Designing a minibinder against a bacterial ammonia monooxygenase

This site on a bacterial ammonia monooxygenase mixes aromatic and aliphatic side chains with charged and polar groups, spread over strands and loops. The chemical problem is to cover the greasy surface while leaving the polar groups with either a partner or access to water. The starting binder is a helical protein of 89 residues.

The target sequence, possibly one domain of the protein: MSAIGQKLRKTQGGIILWCPACHSGHEVKLGRNGWAWNNRDDSPTIIPSVYMSVGDWKCHCIVKDGRIEYLTDSTHDLRGKSVELPDWPFSGEPT

The starting binder: MDEEEEEYFEIFREALSSPDFKRRLQIVAAGLMGSDDSEVAREFAKLLEKSKDKREIKKAVKELLEKYKDDEELAFLLKALLRAIQEIK

Predicted starting complex, target first:
Amino acid sequence: MSAIGQKLRKTQGGIILWCPACHSGHEVKLGRNGWAWNNRDDSPTIIPSVYMSVGDWKCHCIVKDGRIEYLTDSTHDLRGKSVELPDWPFSGEPT
Amino acid sequence: MDEEEEEYFEIFREALSSPDFKRRLQIVAAGLMGSDDSEVAREFAKLLEKSKDKREIKKAVKELLEKYKDDEELAFLLKALLRAIQEIK
Repeated sequence: MSAIGQKLRKTQGGIILWCPACHSGHEVKLGRNGWAWNNRDDSPTIIPSVYMSVGDWKCHCIVKDGRIEYLTDSTHDLRGKSVELPDWPFSGEPT
Repeated sequence: MDEEEEEYFEIFREALSSPDFKRRLQIVAAGLMGSDDSEVAREFAKLLEKSKDKREIKKAVKELLEKYKDDEELAFLLKALLRAIQEIK
């Protein structure tokens, strides 16, 4: 992952945002098979919604204008809430 | 040092230090492997369920790495996970 500002990281085929509910990244693939991104690193909008499911864990969210809105079909404690998209953790970013 | 690998490594190292590290690893990996019902994440979850300890998890990660070695992004992620497992022996 390479840095895209404080909030995003770049992968080979997409971007990753930090989800405080999952305590992990959510990768979305950009391009014809994937998501649209408004090219803002400080206030990202990602279309369509982001969904991840493994076992009993579900996270379904909308990323808009630098905020994460968690939909109510999520299984975690942030379901139905909206939070500011956090800065990426573990950054040793210089400057 | 490869800062991209370092960030994956730090995420996995934190998950591995959890008392419930198998469940944390499943969630962490599913998020990093991509949205929308990742087949690889489900395969990893099944392998984790069968694994009794970190040595068996290491073996499972090596199997996935060999199977998906042509997927550069996934291989990079799996290599970082493998290094995190080796560090906490």

All structures and effects on binding described here are computed predictions, not laboratory measurements. Each round makes its swaps in the current lead, the best design so far. Target residues are marked as such, and all others belong to the binder.

Round 1 tries E14H+V28A. E14, in helix 1, hydrogen bonds to target H23, while V28, in helix 2, rests on target S24 and bonds to it through the backbone. As a variant of the starting design, this is a stronger predicted binder and becomes the current lead. H14 lies against target W18 and F90, A28 only grazes target S24, and E4 shifts toward target T11 and Q12. A ring may suit the aromatic patch better than a carboxylate, though either swap could be responsible.

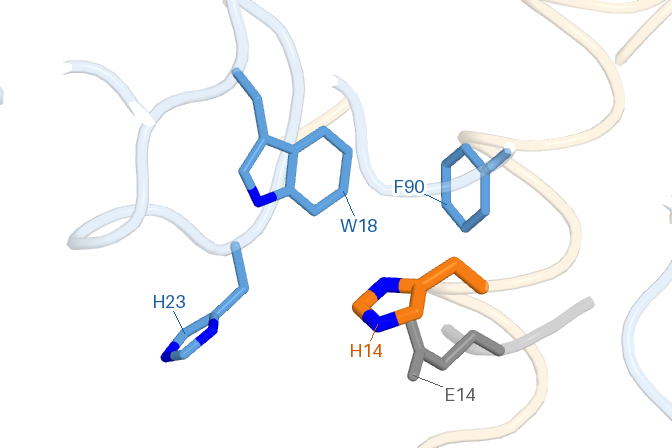
E14H beside target W18, H23 and F90, with the old side chain gray, the new one orange and target residues blue. Dashes in these pictures mark polar contacts in a single prediction; the discussion ignores those that don't recur across predictions.

Round 2 tries I11W+R23Y+A28T. I11, in helix 1, sits against target I16 and W88; in helix 2, R23 meets target W57 and A28 grazes target S24. Given these swaps, the model expects greatly diminished binding, and they are dropped. The binder can no longer be placed reliably, so contacts offer no explanation. Tryptophan may simply be too large for position 11.

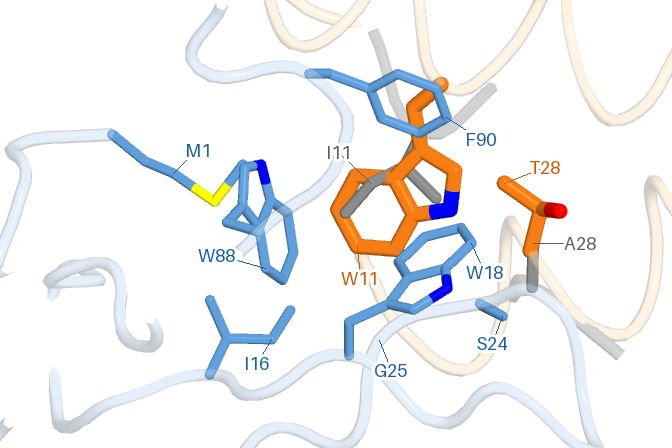
I11W and A28T with target I16, W18, S24 and W88.

Round 3 tries S35M, at a loop serine that skims target V50, Y51 and M52. Placed in the current lead, it leaves predicted binding about where it was and is not kept. M35 reaches target W35 and Y51, but Q26 leaves target V54 and L32 leaves target I16, so gains and losses may cancel.

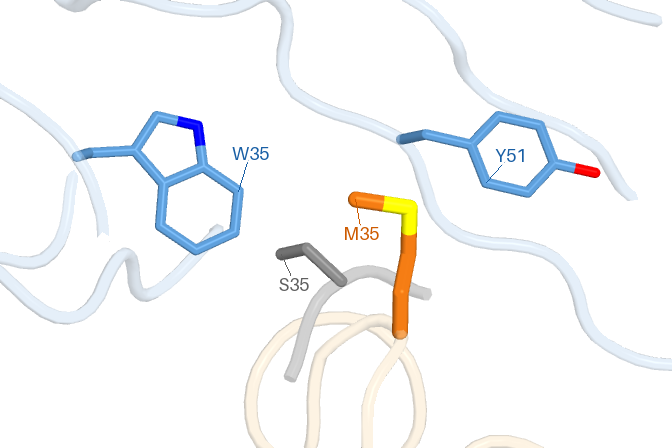
S35M near target W35 and Y51, with the old binder laid onto the new pose.

Round 4 tries E6F+S35Q, changing the same serine and a helix 1 glutamate with no stable target contact. The pair yields a tighter binder in the model and is carried forward. F6 settles on target G92 and Q35 on target Y51. Since methionine also reached that tyrosine without benefit, the ring covering the loop glycine is the likelier contributor, though it is not tested alone.

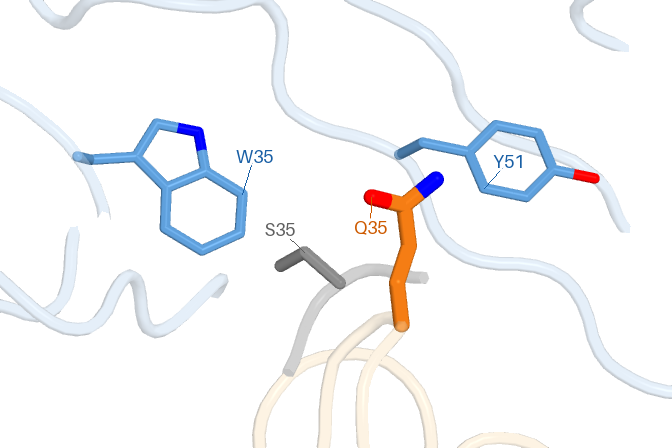
S35Q near target W35 and Y51, with the old binder overlaid on the new pose.

Round 5 tries E73H in helix 5, where the glutamate forms a salt bridge with target K29. Once the swap is made, the predicted interaction is strengthened, and H73 joins the current lead. It touches and hydrogen bonds to target E27. Near that acid, a hydrogen bond donor probably fits better than another negative charge.

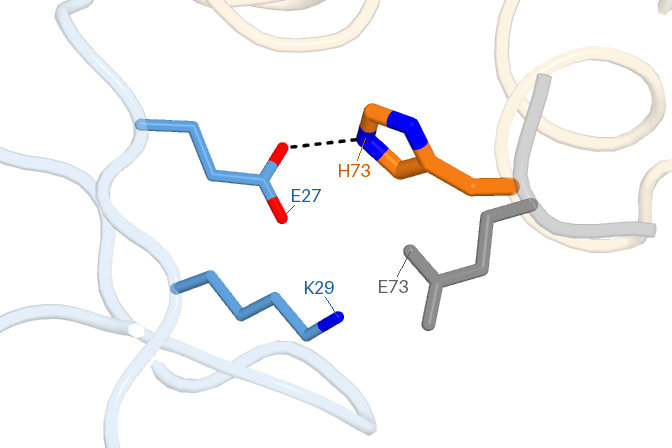
E73H with target E27 and K29.

Round 6 tries G31F+H73F. G31, in helix 2, makes a backbone-to-backbone hydrogen bond with target E27, which is also H73's partner. The binder is now expected to grip far more loosely, and both swaps are discarded. The pose shifts, F31 presses on target H26 and M52, and F73 only brushes target Q12. Neither bonds to target E27, and bulk at position 31 may hold the backbones apart.

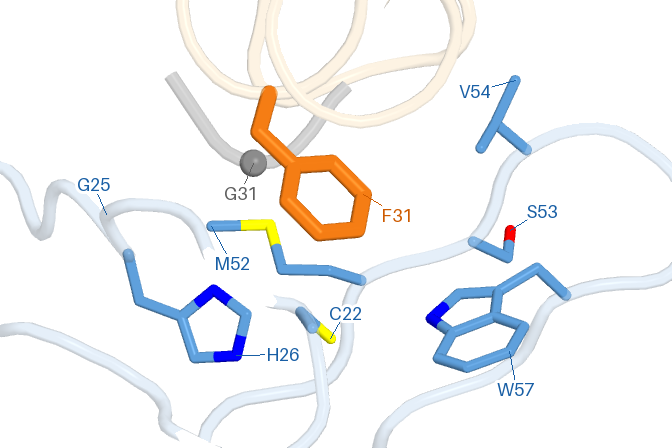
G31F among target G25, H26, M52 and W57.

Round 7 tries E3A+Y8W in helix 1. E3 lightly touches target M1 and S2, while Y8 lies across target T11, I16 and E27, hydrogen bonding to that glutamate. This variant is a much weaker predicted binder and is set aside. W8 keeps the bond but loses the packing, and R24, Q35 and H73 lose contacts too. The larger ring may seat the binder poorly, although E3A could contribute.

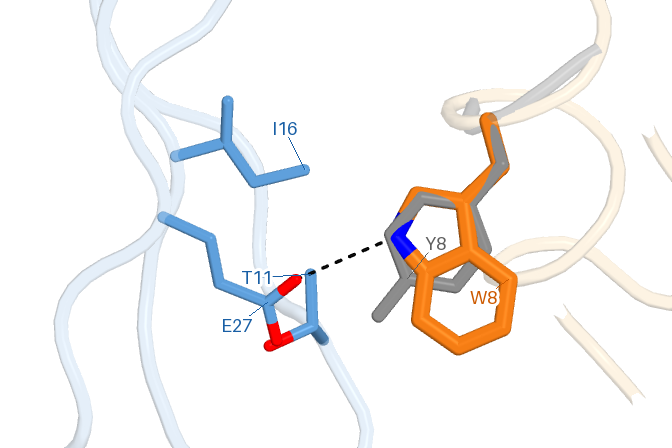
Y8W with target T11, I16 and E27.

Round 8 tries E4A+R23Q. E4, in helix 1, contacts target T11 and Q12 and bonds to the latter's backbone; R23 at this stage only skims target D56 and W57. The model expects essentially unaltered binding, so the current lead stays. A4 still meets target Q12, Q23 grazes target W57, and Y8 trades contact with target I16 for a bond to the backbone of target G13. Neither old side chain seems essential.

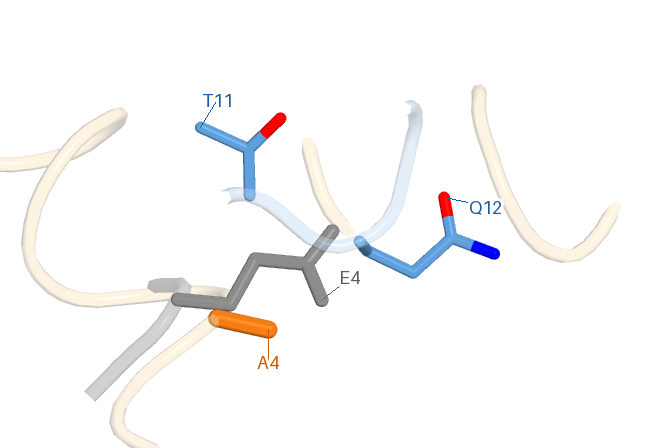
E4A with target T11 and Q12.

Round 9 tries A28S+G31L, at the alanine near target S24 and the glycine bonded to target E27. The pair shifts predicted binding very unfavorably and is dropped. S28 hydrogen bonds to target S24, and L31 contacts target C22, S24, H26 and M52, but the backbone bond is gone. As with phenylalanine, added packing apparently cannot replace the close approach that glycine allows.

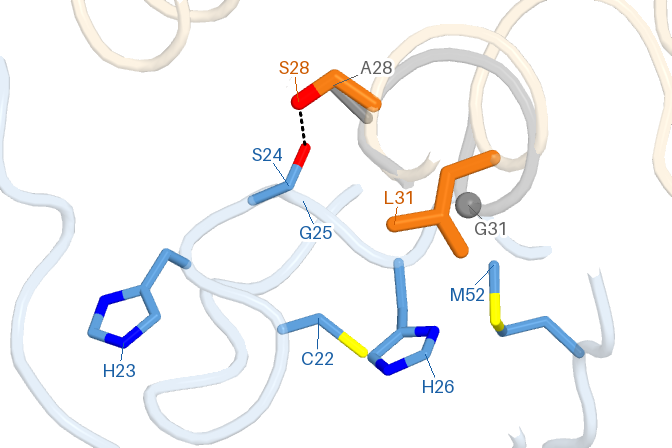
G31L and A28S with target C22, S24, H26 and M52.

Round 10 tries R24N+I27V+F76M. In helix 2, R24 bonds to the backbone of target C22, and I27 nestles against target C22, M52 and W57; F76, in helix 5, brushes target Q12. The swaps yield a binder modelled as roughly equivalent and are not adopted. N24 and M76 make no lasting contact, while V27 retains target C22 and W57, which may be packing enough.

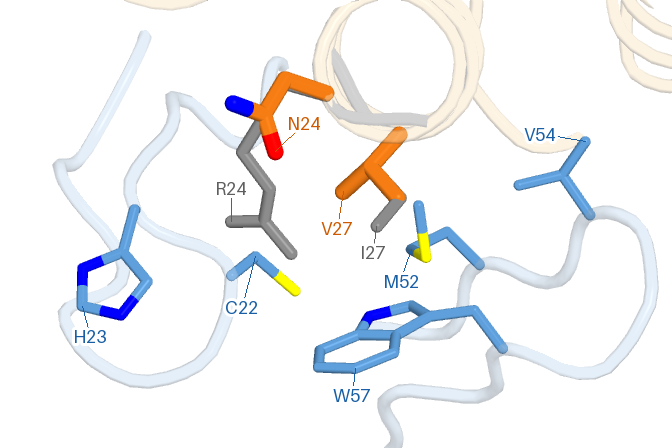
I27V and R24N with target C22, H23, M52 and W57.

Round 11 tries E10Q+R24Q. E10, in helix 1, rests on target F90, and R24 bonds to the backbone of target C22. With these swaps the computed interaction is strengthened, and both are kept. The glutamines preserve those contacts and add backbone partners, target S91 for Q10 and target H23 for Q24, although E7 loses its salt bridge to target R9. Amides both donate and accept hydrogen bonds, which may suit exposed backbone, but each swap's share is unknown.

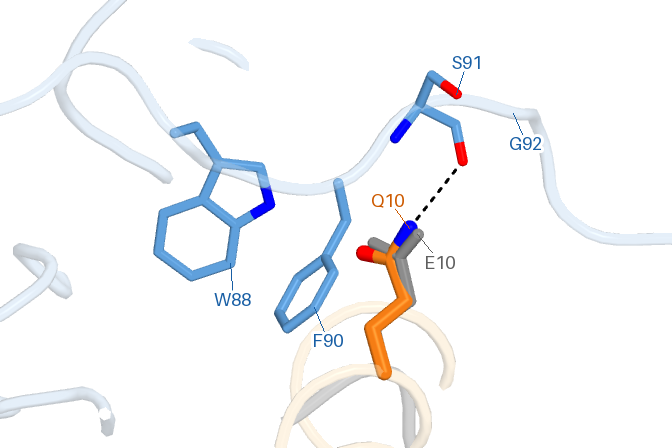
E10Q with target W88, F90, S91 and G92.

Round 12 tries E7I+Q26A+E72D. E7, in helix 1, contacts target S2 and R9 and bonds to the serine; Q26, in helix 2, meets target V54; E72, in helix 5, bonds to target Q12. The binder is predicted to grip more tightly and becomes the current lead. I7 lies against target S2, R9 and now W88, while A26 and D72 largely withdraw. Hydrophobic contact with the tryptophan is a plausible cause, though not an isolated one.

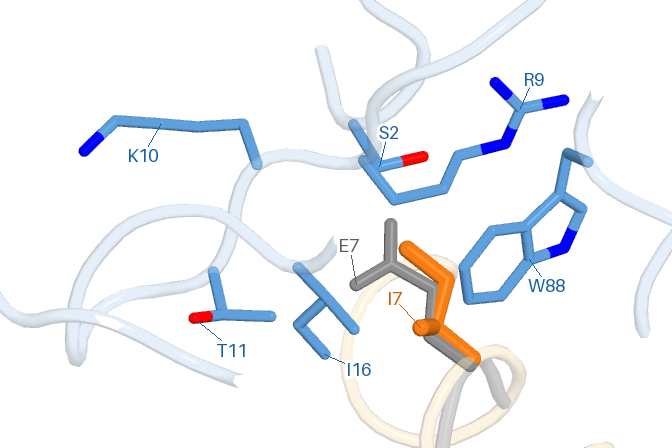
E7I with target S2, R9 and W88.

Round 13 tries L32V+A45Y+A60G. L32, in helix 2, leans on target I16; A45, in helix 3, grazes target V54; A60, in helix 4, has no regular target partner. This variant is a weaker binder in the model and is discarded. Y45 meets target V54, but V32 hardly reaches target I16, and H73 loses its bond to target E27. Valine may be too short, and glycine may destabilize helix 4.

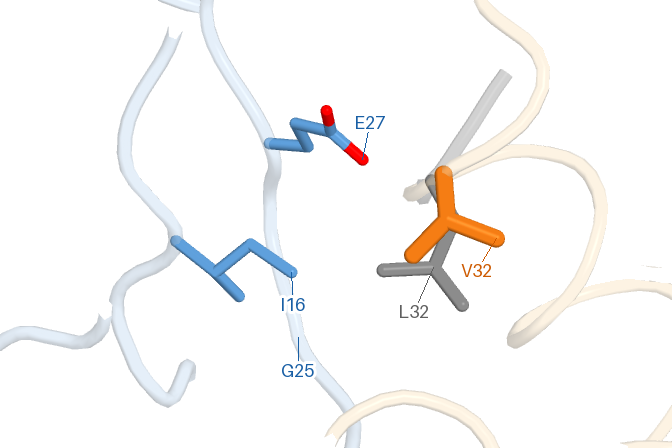
L32V with target I16, G25 and E27.

Round 14 tries A28G+D36V. A28 skims target S24, and loop residue D36 forms a salt bridge with target K29. The model expects diminished binding, so neither is kept. G28 still skims the serine, while V36 gives up the salt bridge and rests on target Y51. The lost charge pair, a more flexible helix, or both could account for this.

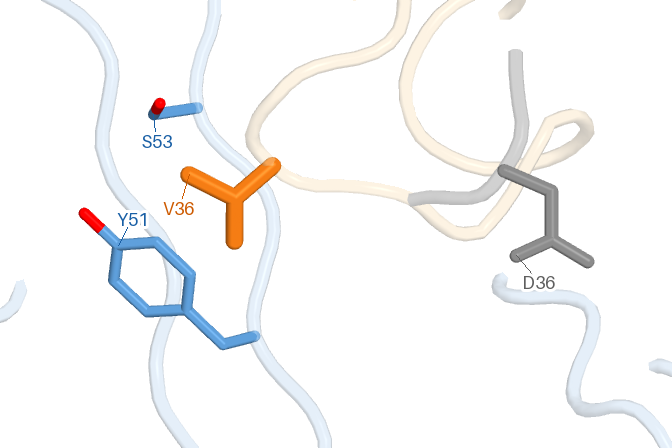
D36V near target Y51 and S53, with the old binder laid onto the new pose.

Round 15 tries I7V+A30M. I7 contacts target S2, R9 and W88, and A30, in helix 2, touches target V54. The pair leaves predicted binding about where it was, and the current lead stands. V7 meets target R9, T11 and W88, and M30 spreads over target M52, S53 and V54. Packing lost at Q35 and H73 may offset the added coverage.

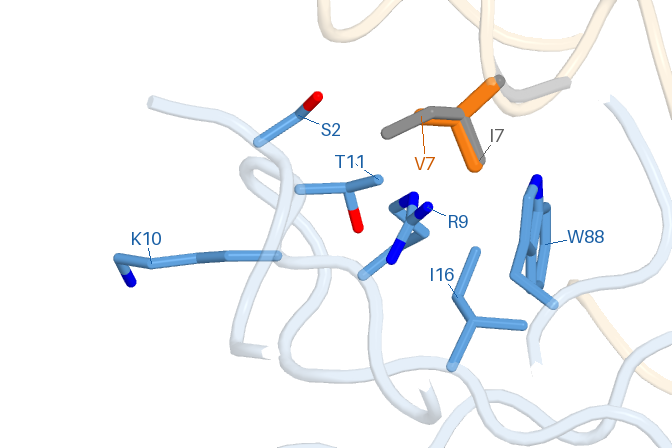
I7V with target S2, R9, T11 and W88.

Round 16 tries F6Y+Q24R+Q35G. F6 covers target G92, E93 and P94, Q24 bonds to the backbone of target C22 and H23, and Q35 meets target Y51. The swaps yield a looser predicted binder and are dropped. Y6 loses target G92, R24 loses target H23, and G35 scarcely reaches target Y51. Each gives something up, so the cost cannot be assigned to one.

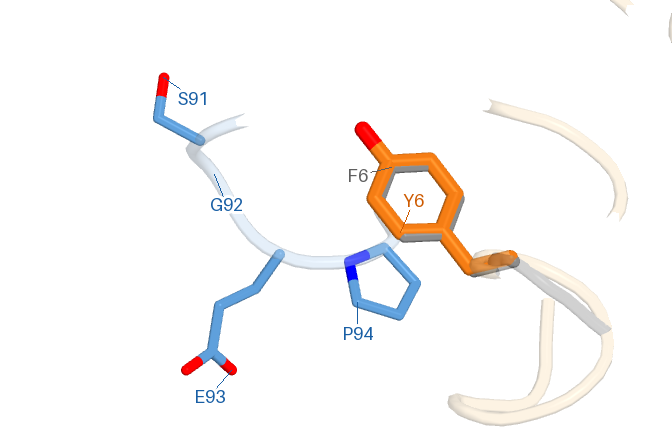
F6Y with target S91, G92, E93 and P94.

Round 17 tries D2S+A45Y. D2, in the opening loop, brushes target P94, and A45 brushes target V54. The modelled interaction is roughly preserved, and neither swap is adopted. The new serine stays peripheral and Y45 covers target V54 and G55, but M1 loses its backbone bond to target T95, perhaps an even trade.

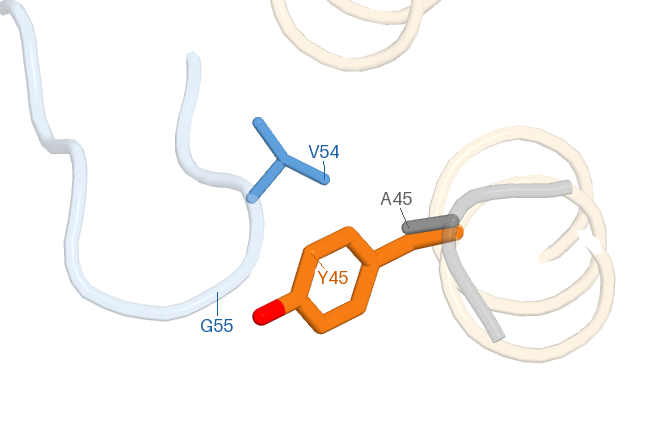
A45Y with target V54 and G55.

Round 18 tries Y8R+Q24A. Y8 contacts target T11, I16 and E27, and Q24 bonds to target C22 and H23. The binder is expected to grip about as tightly as the current lead, which stays. R8 keeps target T11 and forms a salt bridge with target E27, while A24 loses contact. Either the new charge pair compensates, or the bonds from Q24 matter little.

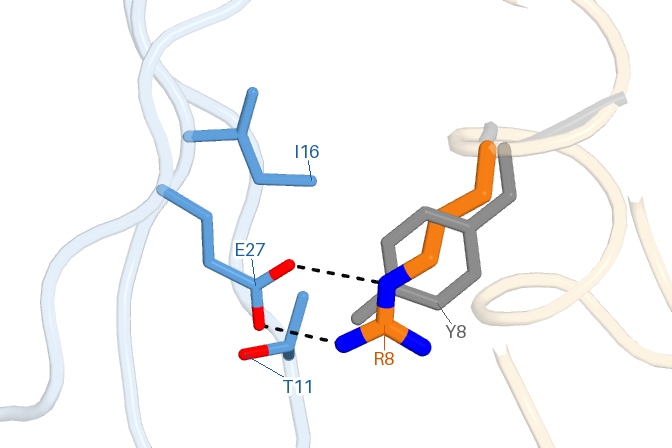
Y8R with target T11, I16 and E27.

Round 19 tries A45Y alone, at the alanine grazing target V54. The variant is predicted to be about equally effective and is not kept. Y45 again covers target V54 and G55, and A26 closes on that valine, apparently to little effect. This suggests that the loss in round 13 comes from L32V, A60G or both.

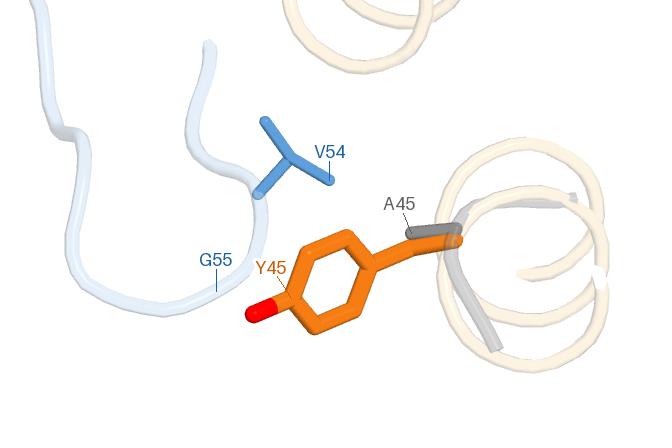
A45Y beside target V54 and G55.

The best design is the one from round 12, carrying E6F+E7I+E10Q+E14H+R24Q+Q26A+V28A+S35Q+E72D+E73H. It is predicted to bind far better than the start, with a confidently modelled interface.

Its sequence: MDEEEFIYFQIFRHALSSPDFKRQLAIAAAGLMGQDDSEVAREFAKLLEKSKDKREIKKAVKELLEKYKDDDHLAFLLKALLRAIQEIK

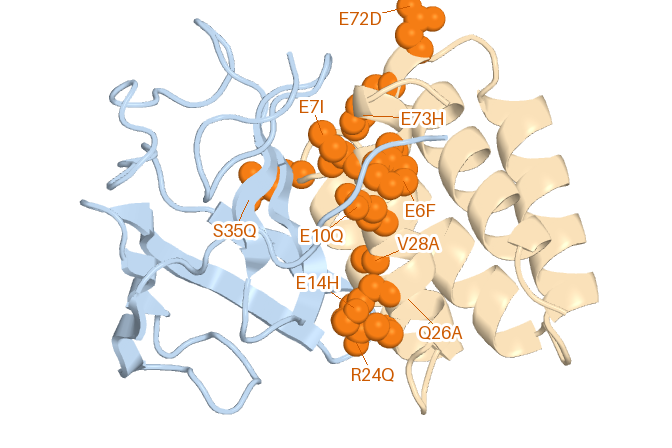
The final complex, with the target pale blue, the binder pale orange and side chains that differ from the start as orange spheres.

The predictions favor an interface carried by helices 1 and 2, although most swaps come in groups and individual preferences remain inferences. Helix 1 does better with several glutamates replaced: phenylalanine at 6 over target G92 to P94, a branched hydrophobe at 7 against target W88, an amide at 10 beside target S91, and histidine at 14 on target W18 and F90. Position 8 accepts tyrosine or arginine as a partner for target E27. The favored designs keep glycine at 31, alanine at 28, and aliphatic side chains at 11 and 32 against target I16 and at 27 against target W57. Outside these helices, they pair histidine at 73 with target E27, the one gain traced to a single swap, and aspartate at 36 with target K29.

Positions 4, 24, 30 and 45 look tolerant. The predictions disfavor designs with bulk at 31 or tryptophan at 8 or 11 most strongly, and those with new glycines at 28, 35 or 60 also fare worse. Extra contact alone is no sign of better predicted binding, especially when it costs contacts already in place.